# Mutating a nanobody against a DUF2383 protein

The target is a DUF2383 domain-containing protein from Pseudomonadaceae.

Target sequence: MSQKTEQLNELIAIIRDGQRFYEHAHDEIKDERLQALFRDMAQAKHQVIQALAVKVAANHEAPASSGTLMGKLRQAYADARATLSSDEEATYIAQLEDAEDRILEAFEDAMESAQPDVRALLAVEMPKVRACHQRMRELKKA

Starting nanobody: EVQLVESGGGVVQPGGSLRLSCVASRIIYPLSIMAWYRQTPGNQRDWLATIISETNTKYADSVKGRFTVSRDNAKNTVYLQMNSLRPEDTALYYCRDLVDDYWGQGTLVTVSS

Co-folded model of the target and the binder:
């Protein structure tokens, strides 16, 4: 597996954790406006994954299809807190904003170390990543 | 969950042609990166072709020039056009969604004289 593919697949896995968190939160939340938002966010994450996966597939390598082990732990933790919390929506929003922080940080770290062609790809996708992060940060403050 | 269904397999003489179809249903996200594989008994699945976009395709050397992968996004369908078929092309043919890692059930192609 090439260095570029390893870097992209690590990033894909982190983003997929976020996608799966949004999908889970969408299924658990009753507020229809939040359901729509979380669906849109999951779609945005999947679109970023697909853009990165194009680069992986161009080298005849398989893009990562699973998340990290940390993602599975976070999902289980969020489920347990939602069961015990009187403010389920705030709990999911806080956890999803944390996931957006990690995604943004991973993107920024990858931009610093990437070769020029990967950096250009990440730069094209960065506005979407920043917009998702900002949206959830604003939601958390409200 | 996503379901991929291959069709178009059958029996054909050497030098003949077949077109395989792979139809996706129950999709949540638009199809993006799709691939075709084949498998003979007792062997691992061999990669044949990948379609990244209508204009971005890749092929294994063993099928380059004879097989063409294409897609119809409106129908959520990927095709494999197989020309100049040889007995060694006899196999179970699978399509795969590379991003979300779904496989079809396979369609059997038999090339016999």
């Amino acid at each position: 597996m090439s260095q570029k593919t390893e870097q992209l697949n690590e990033l894909i896995a982190i983003i997929r954790d976020g996608q799966r968190f949004y999908e889970h939160a969408h299924d658990e939340i009753k507020d229809e406006r939040l359901q729509a938002l979380f669906r849109d966010m999951a779609q945005a994450k999947h679109q970023v994954i697909q853009a990165l996966a194009v680069k992986v597939a161009a080298n005849h390598e398989a893009p990562a299809s699973s998340g990290t082990l940390m993602g599975k732990l976070r999902q289980a933790y969020a489920d347990a807190r939602a069961t015990l919390s009187s403010d389920e929506e705030a709990t999911y929003i806080a956890q999803l904003e944390d996931a957006e922080d990690r995604i943004l940080e991973a993107f920024e770290d990858a931009m610093e170390s990437a070769q020029p062609d990967v950096r250009a790809l990440l730069a094209v996708e960065m506005p979407k990543v920043r917009a998702c992060h900002q949206r959830m940060r604003e939601l958390k403050k409200a | 969950e996503v379901q991929l269904v291959e069709s178009g397999g059958g029996v054909v003489q050497p030098g003949g042609s077949l077109r395989l179809s792979c139809v996706a249903s129950r999709i949540i996200y638009p199809l993006s990166i799709m691939a075709w594989y084949r498998q003979t008994p007792g062997n691992q699945r061999d990669w044949l072709a990948t379609i990244i976009s209508e204009t971005n395709t890749k092929y294994a050397d063993s099928v380059k020039g004879r097989f063409t992968v294409s897609r119809d996004n409106a129908k959520n369908t990927v095709y494999l056009q197989m020309n100049s078929l040889r007995p060694e092309d006899t196999a179970l043919y699978y399509c795969r969604d590379l991003v979300d890692d779904y496989w079809g059930q396979g369609t059997l192609v038999t090339v016999s004289s």

The target's site combines helical residues (R16, Q19, E23 and a face running from A42 to A57) with loop residues between H60 and S65. Numbering is sequential along each chain, without an antibody scheme. Every structure here, and every gain, loss or lack of change, is computed rather than measured. Each variant is made from the best design so far, called the parent.

## Y29S and I52V

What happens when both side chains shrink? The variant is expected to be a much weaker binder. In CDR1, Y29 hydrogen-bonds to target E23 and lies against Q19, Q43 and H46, while I52 in CDR2 meets target V54 and A57. The variant cannot be placed reliably, perhaps because the shorter side chains leave these surfaces uncovered.

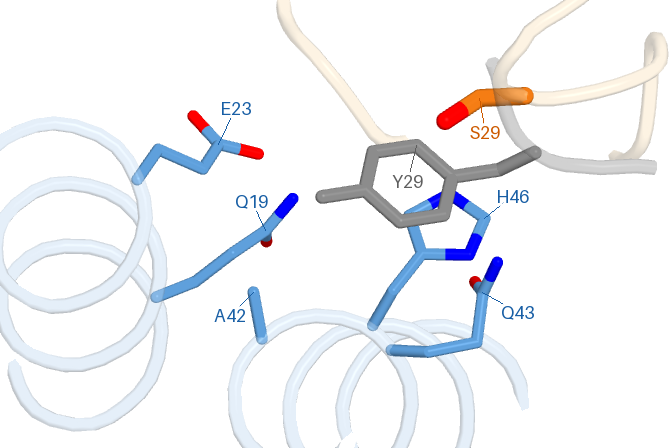
Y29S near target Q19, E23, Q43 and H46, with the old side chain gray, the new orange and target residues blue. Here and below, any dashes link polar atoms that lie close in one sampled model; the discussion ignores those that don't recur across predictions.

## I28K, K58N and D101G

How does rearranging these charges turn out? It is predicted to be helpful, and this variant becomes the parent. Binder position 28 has no steady contact before or after, N58 keeps lysine's contact with target H60, and G101 only grazes target S65, where aspartate rested. These contacts do not explain the gain.

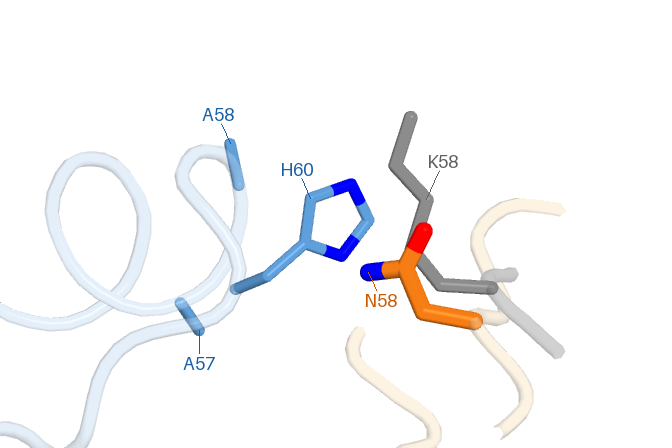
K58N beside target A57 and H60.

## L98K and G101V

What do lysine and valine do in CDR3? Together they are predicted to be very harmful. The parent's L98 rests on target P63, and G101 skims S65. No dependable binding mode emerges, possibly because a charge suits the nonpolar proline ring poorly.

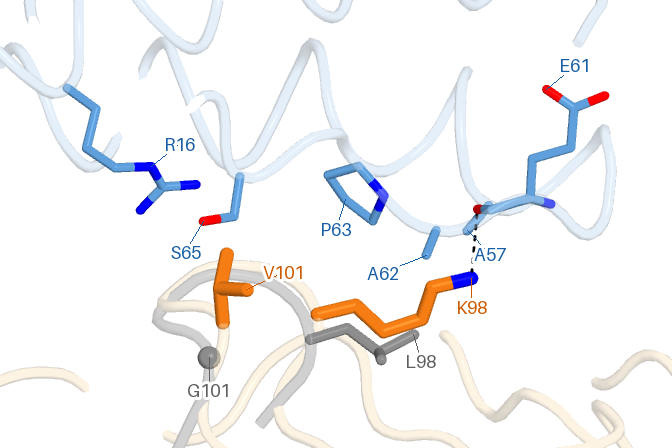
L98K and G101V near target P63 and S65.

## P30Y and S32L

How does CDR1 fare with larger side chains? A stronger binder is expected, and both mutations are kept. P30 hardly reaches target Q50, whereas Y30 hydrogen-bonds to it through the backbone. L32, like serine, lies against Q50, and binder Y29 gains packing against target E23. Replacing proline frees a backbone NH and may let the loop settle, though neither mutation is tested alone.

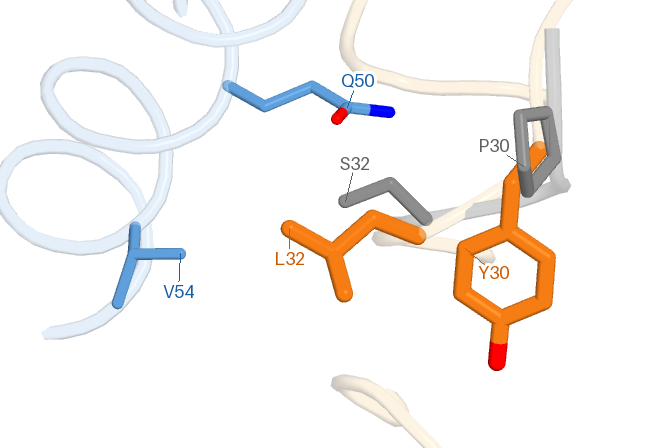
P30Y and S32L beside target Q50 and V54.

## R96E and V99S

What follows from a reversed charge and a small polar residue in CDR3? Predicted binding is much weaker. R96 only brushes target A62 and S65, but V99 contacts target H46 and Q50 and hydrogen-bonds to R16 through its backbone. The variant's placement is uncertain. Serine could keep a backbone bond, so lost packing or the charge reversal seems the likelier cause.

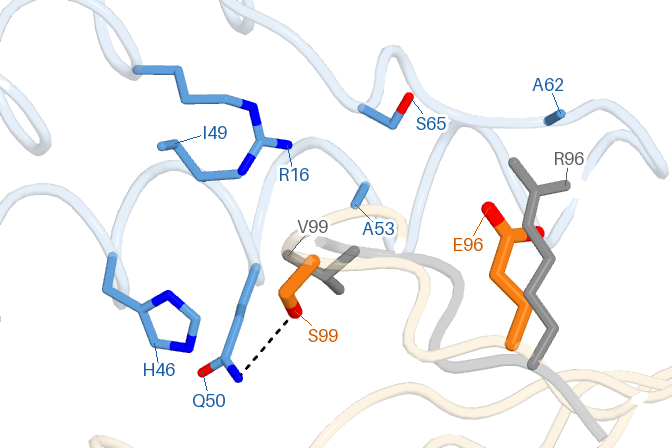
R96E and V99S among target R16, H46, Q50 and S65.

## S53D and L98M

What comes of aspartate in CDR2 and methionine in CDR3? The pair is predicted to be helpful and joins the parent. Binder position 53 makes no stable contact either way. M98 keeps leucine's contact with target P63 and adds A62, suggesting that its flexible, nonpolar chain fits this loop better, although D53 may contribute.

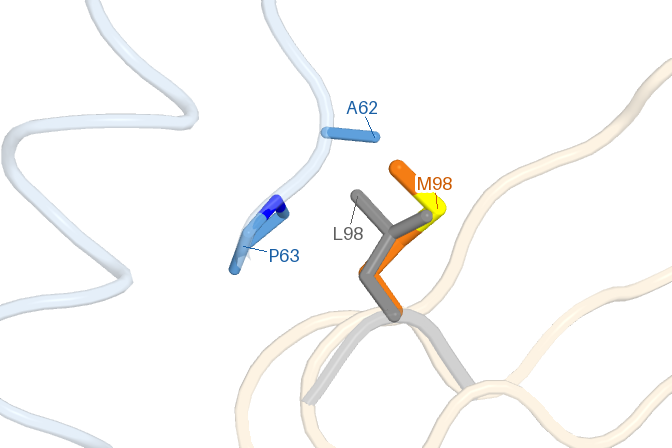
L98M against target A62 and P63.

## K28T and Y29F

What if CDR1 gives up a charge and tyrosine's hydroxyl? The result is expected to be a far weaker binder. In the current parent, K28 forms a salt bridge with target E23, which also hydrogen-bonds to Y29. Threonine is neutral and phenylalanine's ring cannot donate that bond, which may explain why no convincing complex is modelled.

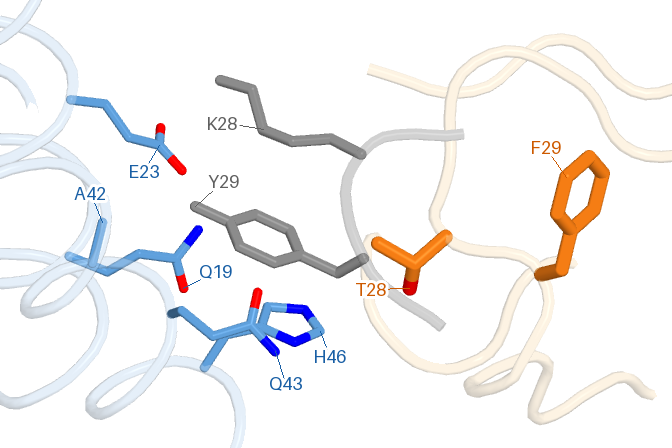
K28T and Y29F overlaid on the parent's pose, near target E23, Q43 and H46.

## N58A and D100R

How do alanine and arginine serve here? They are predicted to be very harmful. N58 by now hydrogen-bonds to target H60, while D100 forms a salt bridge with target R16 and a hydrogen bond with H46. The variant has no trustworthy placement. Alanine lacks a polar side chain, and arginine would plausibly repel R16.

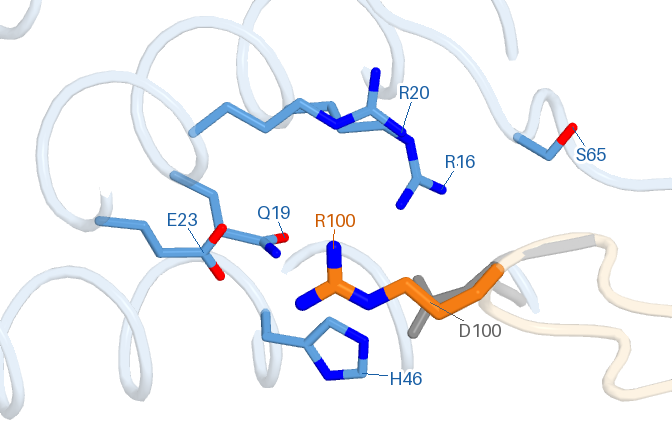
D100R overlaid on the parent's pose, near target R16 and H46.

## Y29S and D100Y

What if tyrosine leaves CDR1 and appears in CDR3? A much weaker binder is expected, with no clear binding mode. Serine is probably too short to replace Y29 at target E23, Q43 and H46, and neutral Y100 cannot reproduce aspartate's salt bridge with target R16.

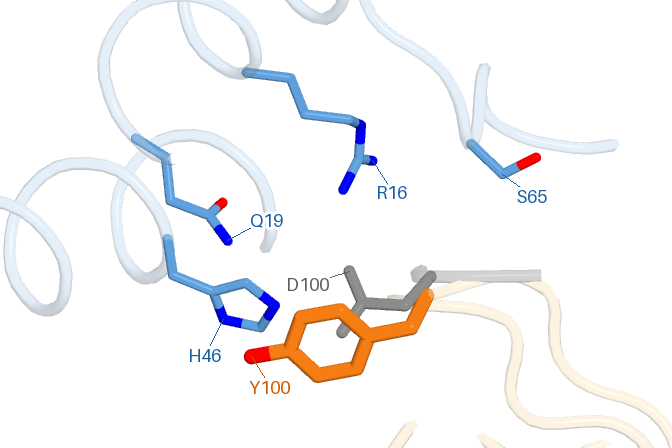
D100Y overlaid on the parent's pose, beside target R16 and H46.

## I52R and G101P

What is the effect of adding arginine and proline? It is predicted to be severely harmful. The parent's I52 touches target V54, and G101 grazes S65, but the new contacts are uncertain. Arginine may disturb a nonpolar contact, while proline may constrain the backbone beside binder D100.

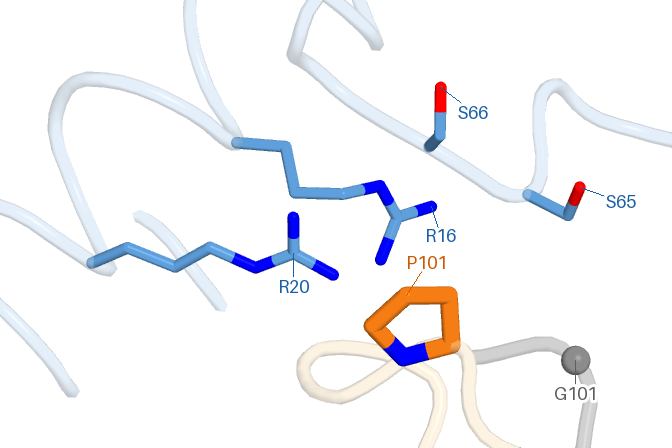
G101P near target R16 and S65.

## L32F and D100N

How does a ring at 32 combine with an amide at 100? Expected binding falls sharply. L32 lies against target Q50, and D100 pairs with target R16. The variant cannot be positioned with confidence. Asparagine keeps aspartate's size without its charge, so the salt bridge may matter, though phenylalanine's bulk could too.

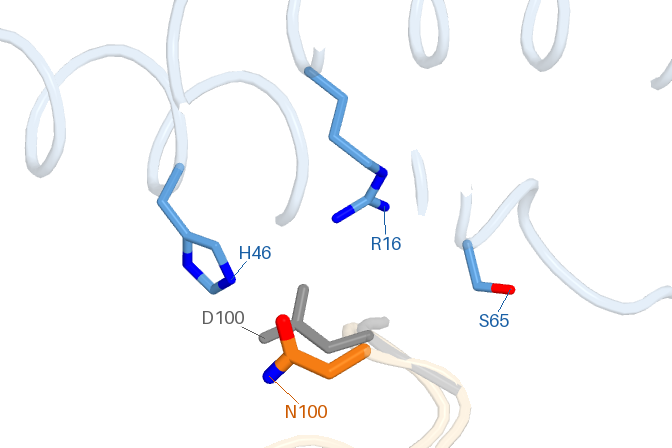
D100N overlaid on the parent's pose, facing target R16 and H46.

## L32S and E54D

What happens when serine returns and a CDR2 acid shortens? The variant is expected to be a weaker binder. S32 trades leucine's packing against target Q50 for a hydrogen bond, and binder Y29 loses its packing with target E23. Neither acid at binder position 54 contacts the target steadily, which suggests that leucine is worth more than the new bond.

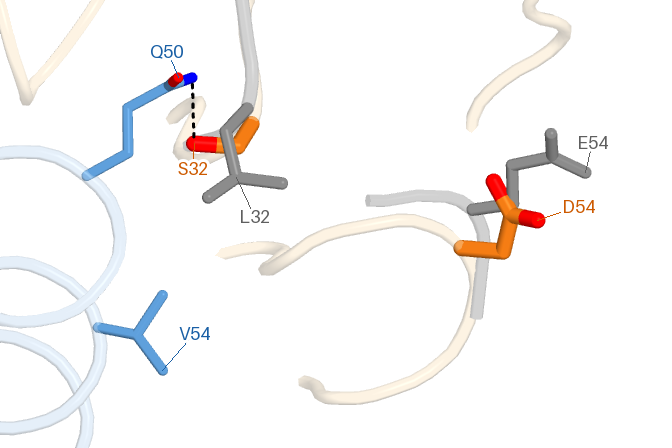
L32S and E54D with target Q50 and V54.

## L32S, I33Q and G101E

How does a more polar surface fare? It is predicted to be very harmful, leaving the complex poorly defined. Besides altering contacts with target Q50 and S65, it replaces I33, which covers target A53, V54 and A57. That nonpolar patch probably offers glutamine's amide little in return for shedding water.

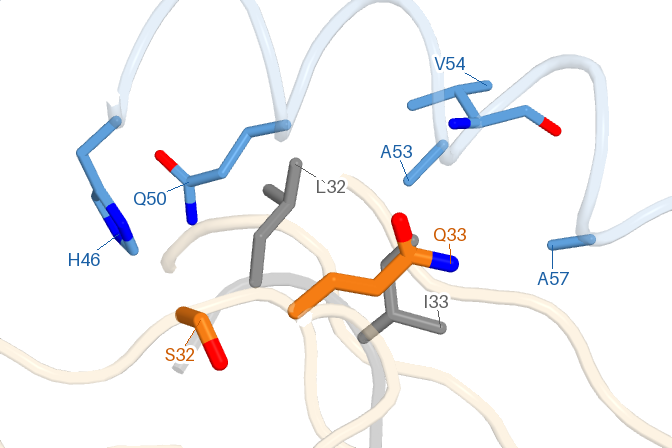
L32S and I33Q near target Q50, A53, V54 and A57.

## L32F and I33L

What if both residues change but stay nonpolar? The variant is expected to bind far more weakly. F32 retains target Q50 and reaches V54, while L33 loses V54 but keeps A53 and A57. Binder Y30 swaps its backbone bond to Q50 for another hydrogen bond, and Y29 loses packing against target E23. Shape appears to affect how the whole loop sits.

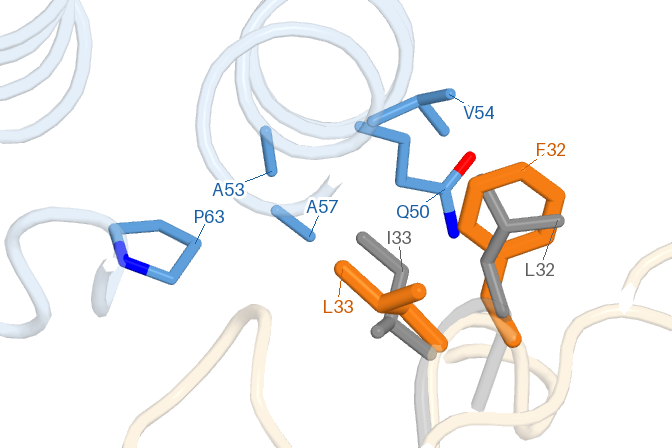
L32F and I33L against target Q50, A53, V54 and A57.

## K28G and V99F

What results from trimming one residue and enlarging another? The combination is predicted to be highly harmful, and no reliable complex emerges. Glycine cannot make K28's salt bridge to target E23, and phenylalanine may crowd the space where V99 meets target R16 and Q50.

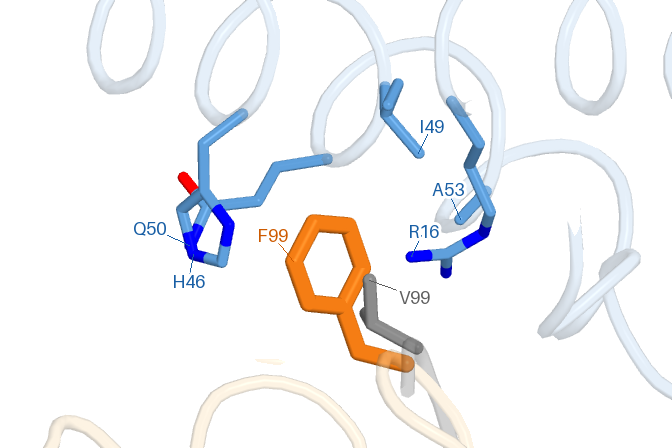
V99F among target R16, H46 and Q50.

## V99L and D100N

How does CDR3 take two conservative mutations? A far weaker binder is predicted. L99 keeps the backbone bond to target R16 but loses valine's contact with Q50. N100 merely brushes target R16 and S65, without the salt bridge or the H46 hydrogen bond. In CDR1, Y29's packing with target E23 and Y30's backbone bond to Q50 also disappear, suggesting that the disturbance spreads.

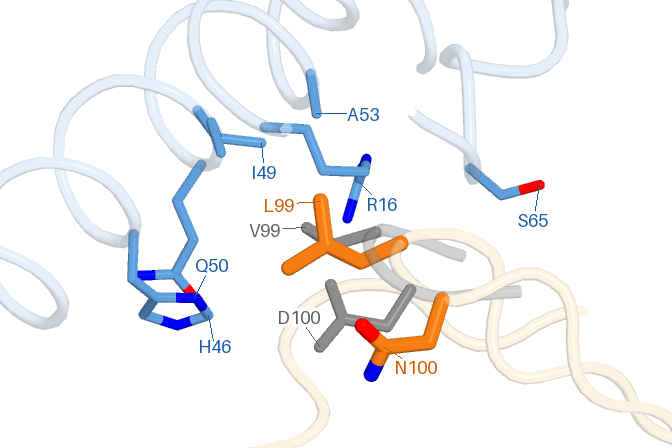
V99L and D100N beside target R16, H46, Q50 and S65.

## L32V and D100W

What do valine and tryptophan bring? They are predicted to be very harmful, with no dependable placement. Valine may reach target Q50 less well than leucine, and bulky, neutral tryptophan cannot replace D100's charge pairing with target R16.

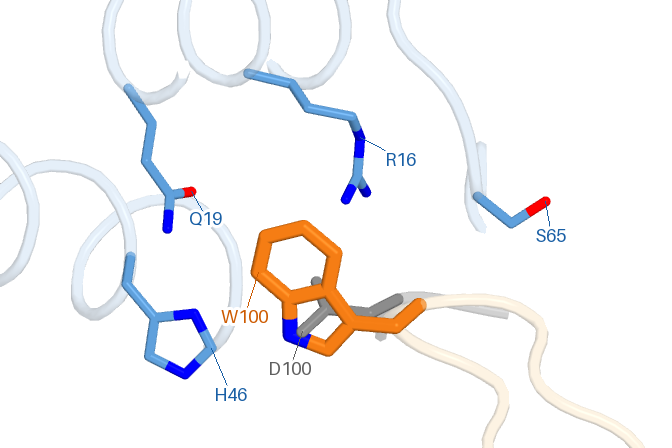
D100W near target R16 and H46.

## The final design and what the target wants

The best design carries I28K, P30Y, S32L, S53D, K58N, L98M and D101G, and is expected to be a much stronger binder than the starting nanobody.

Final sequence: EVQLVESGGGVVQPGGSLRLSCVASRIKYYLLIMAWYRQTPGNQRDWLATIIDETNTNYADSVKGRFTVSRDNAKNTVYLQMNSLRPEDTALYYCRDMVDGYWGQGTLVTVSS

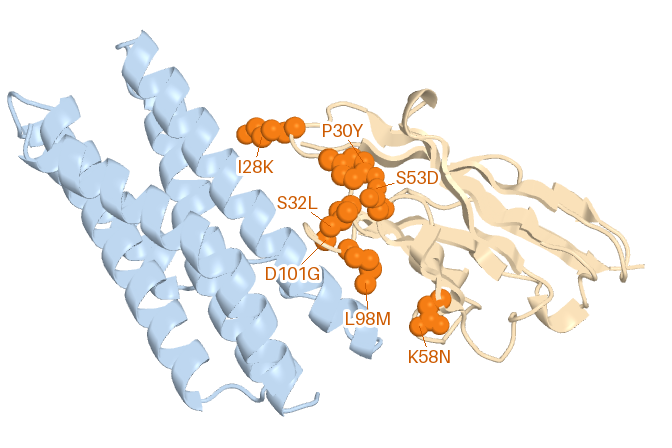
The final complex, with the target pale blue, the binder pale orange and side chains that differ from the start as orange spheres.

The predictions favor complementary polar groups around closely fitted nonpolar ones. Binder K28 and Y29 offer a positive charge and an aromatic hydroxyl to target E23, acidic D100 engages target R16 and H46, and N58 hydrogen-bonds to target H60. The backbones of Y30 and V99 bond to target Q50 and R16, respectively. For packing, the favored residues are L32 and compact V99 at target Q50, I33 and I52 on the patch around target V54, and flexible M98 at target A62 and P63, with glycine retained at 101.

The predictions disfavor removing the acid at 100, stripping target E23 of its partners, putting polar or charged groups on the nonpolar patches, and enlarging L32 or V99. Because every variant combines mutations, these preferences for individual positions remain inferences.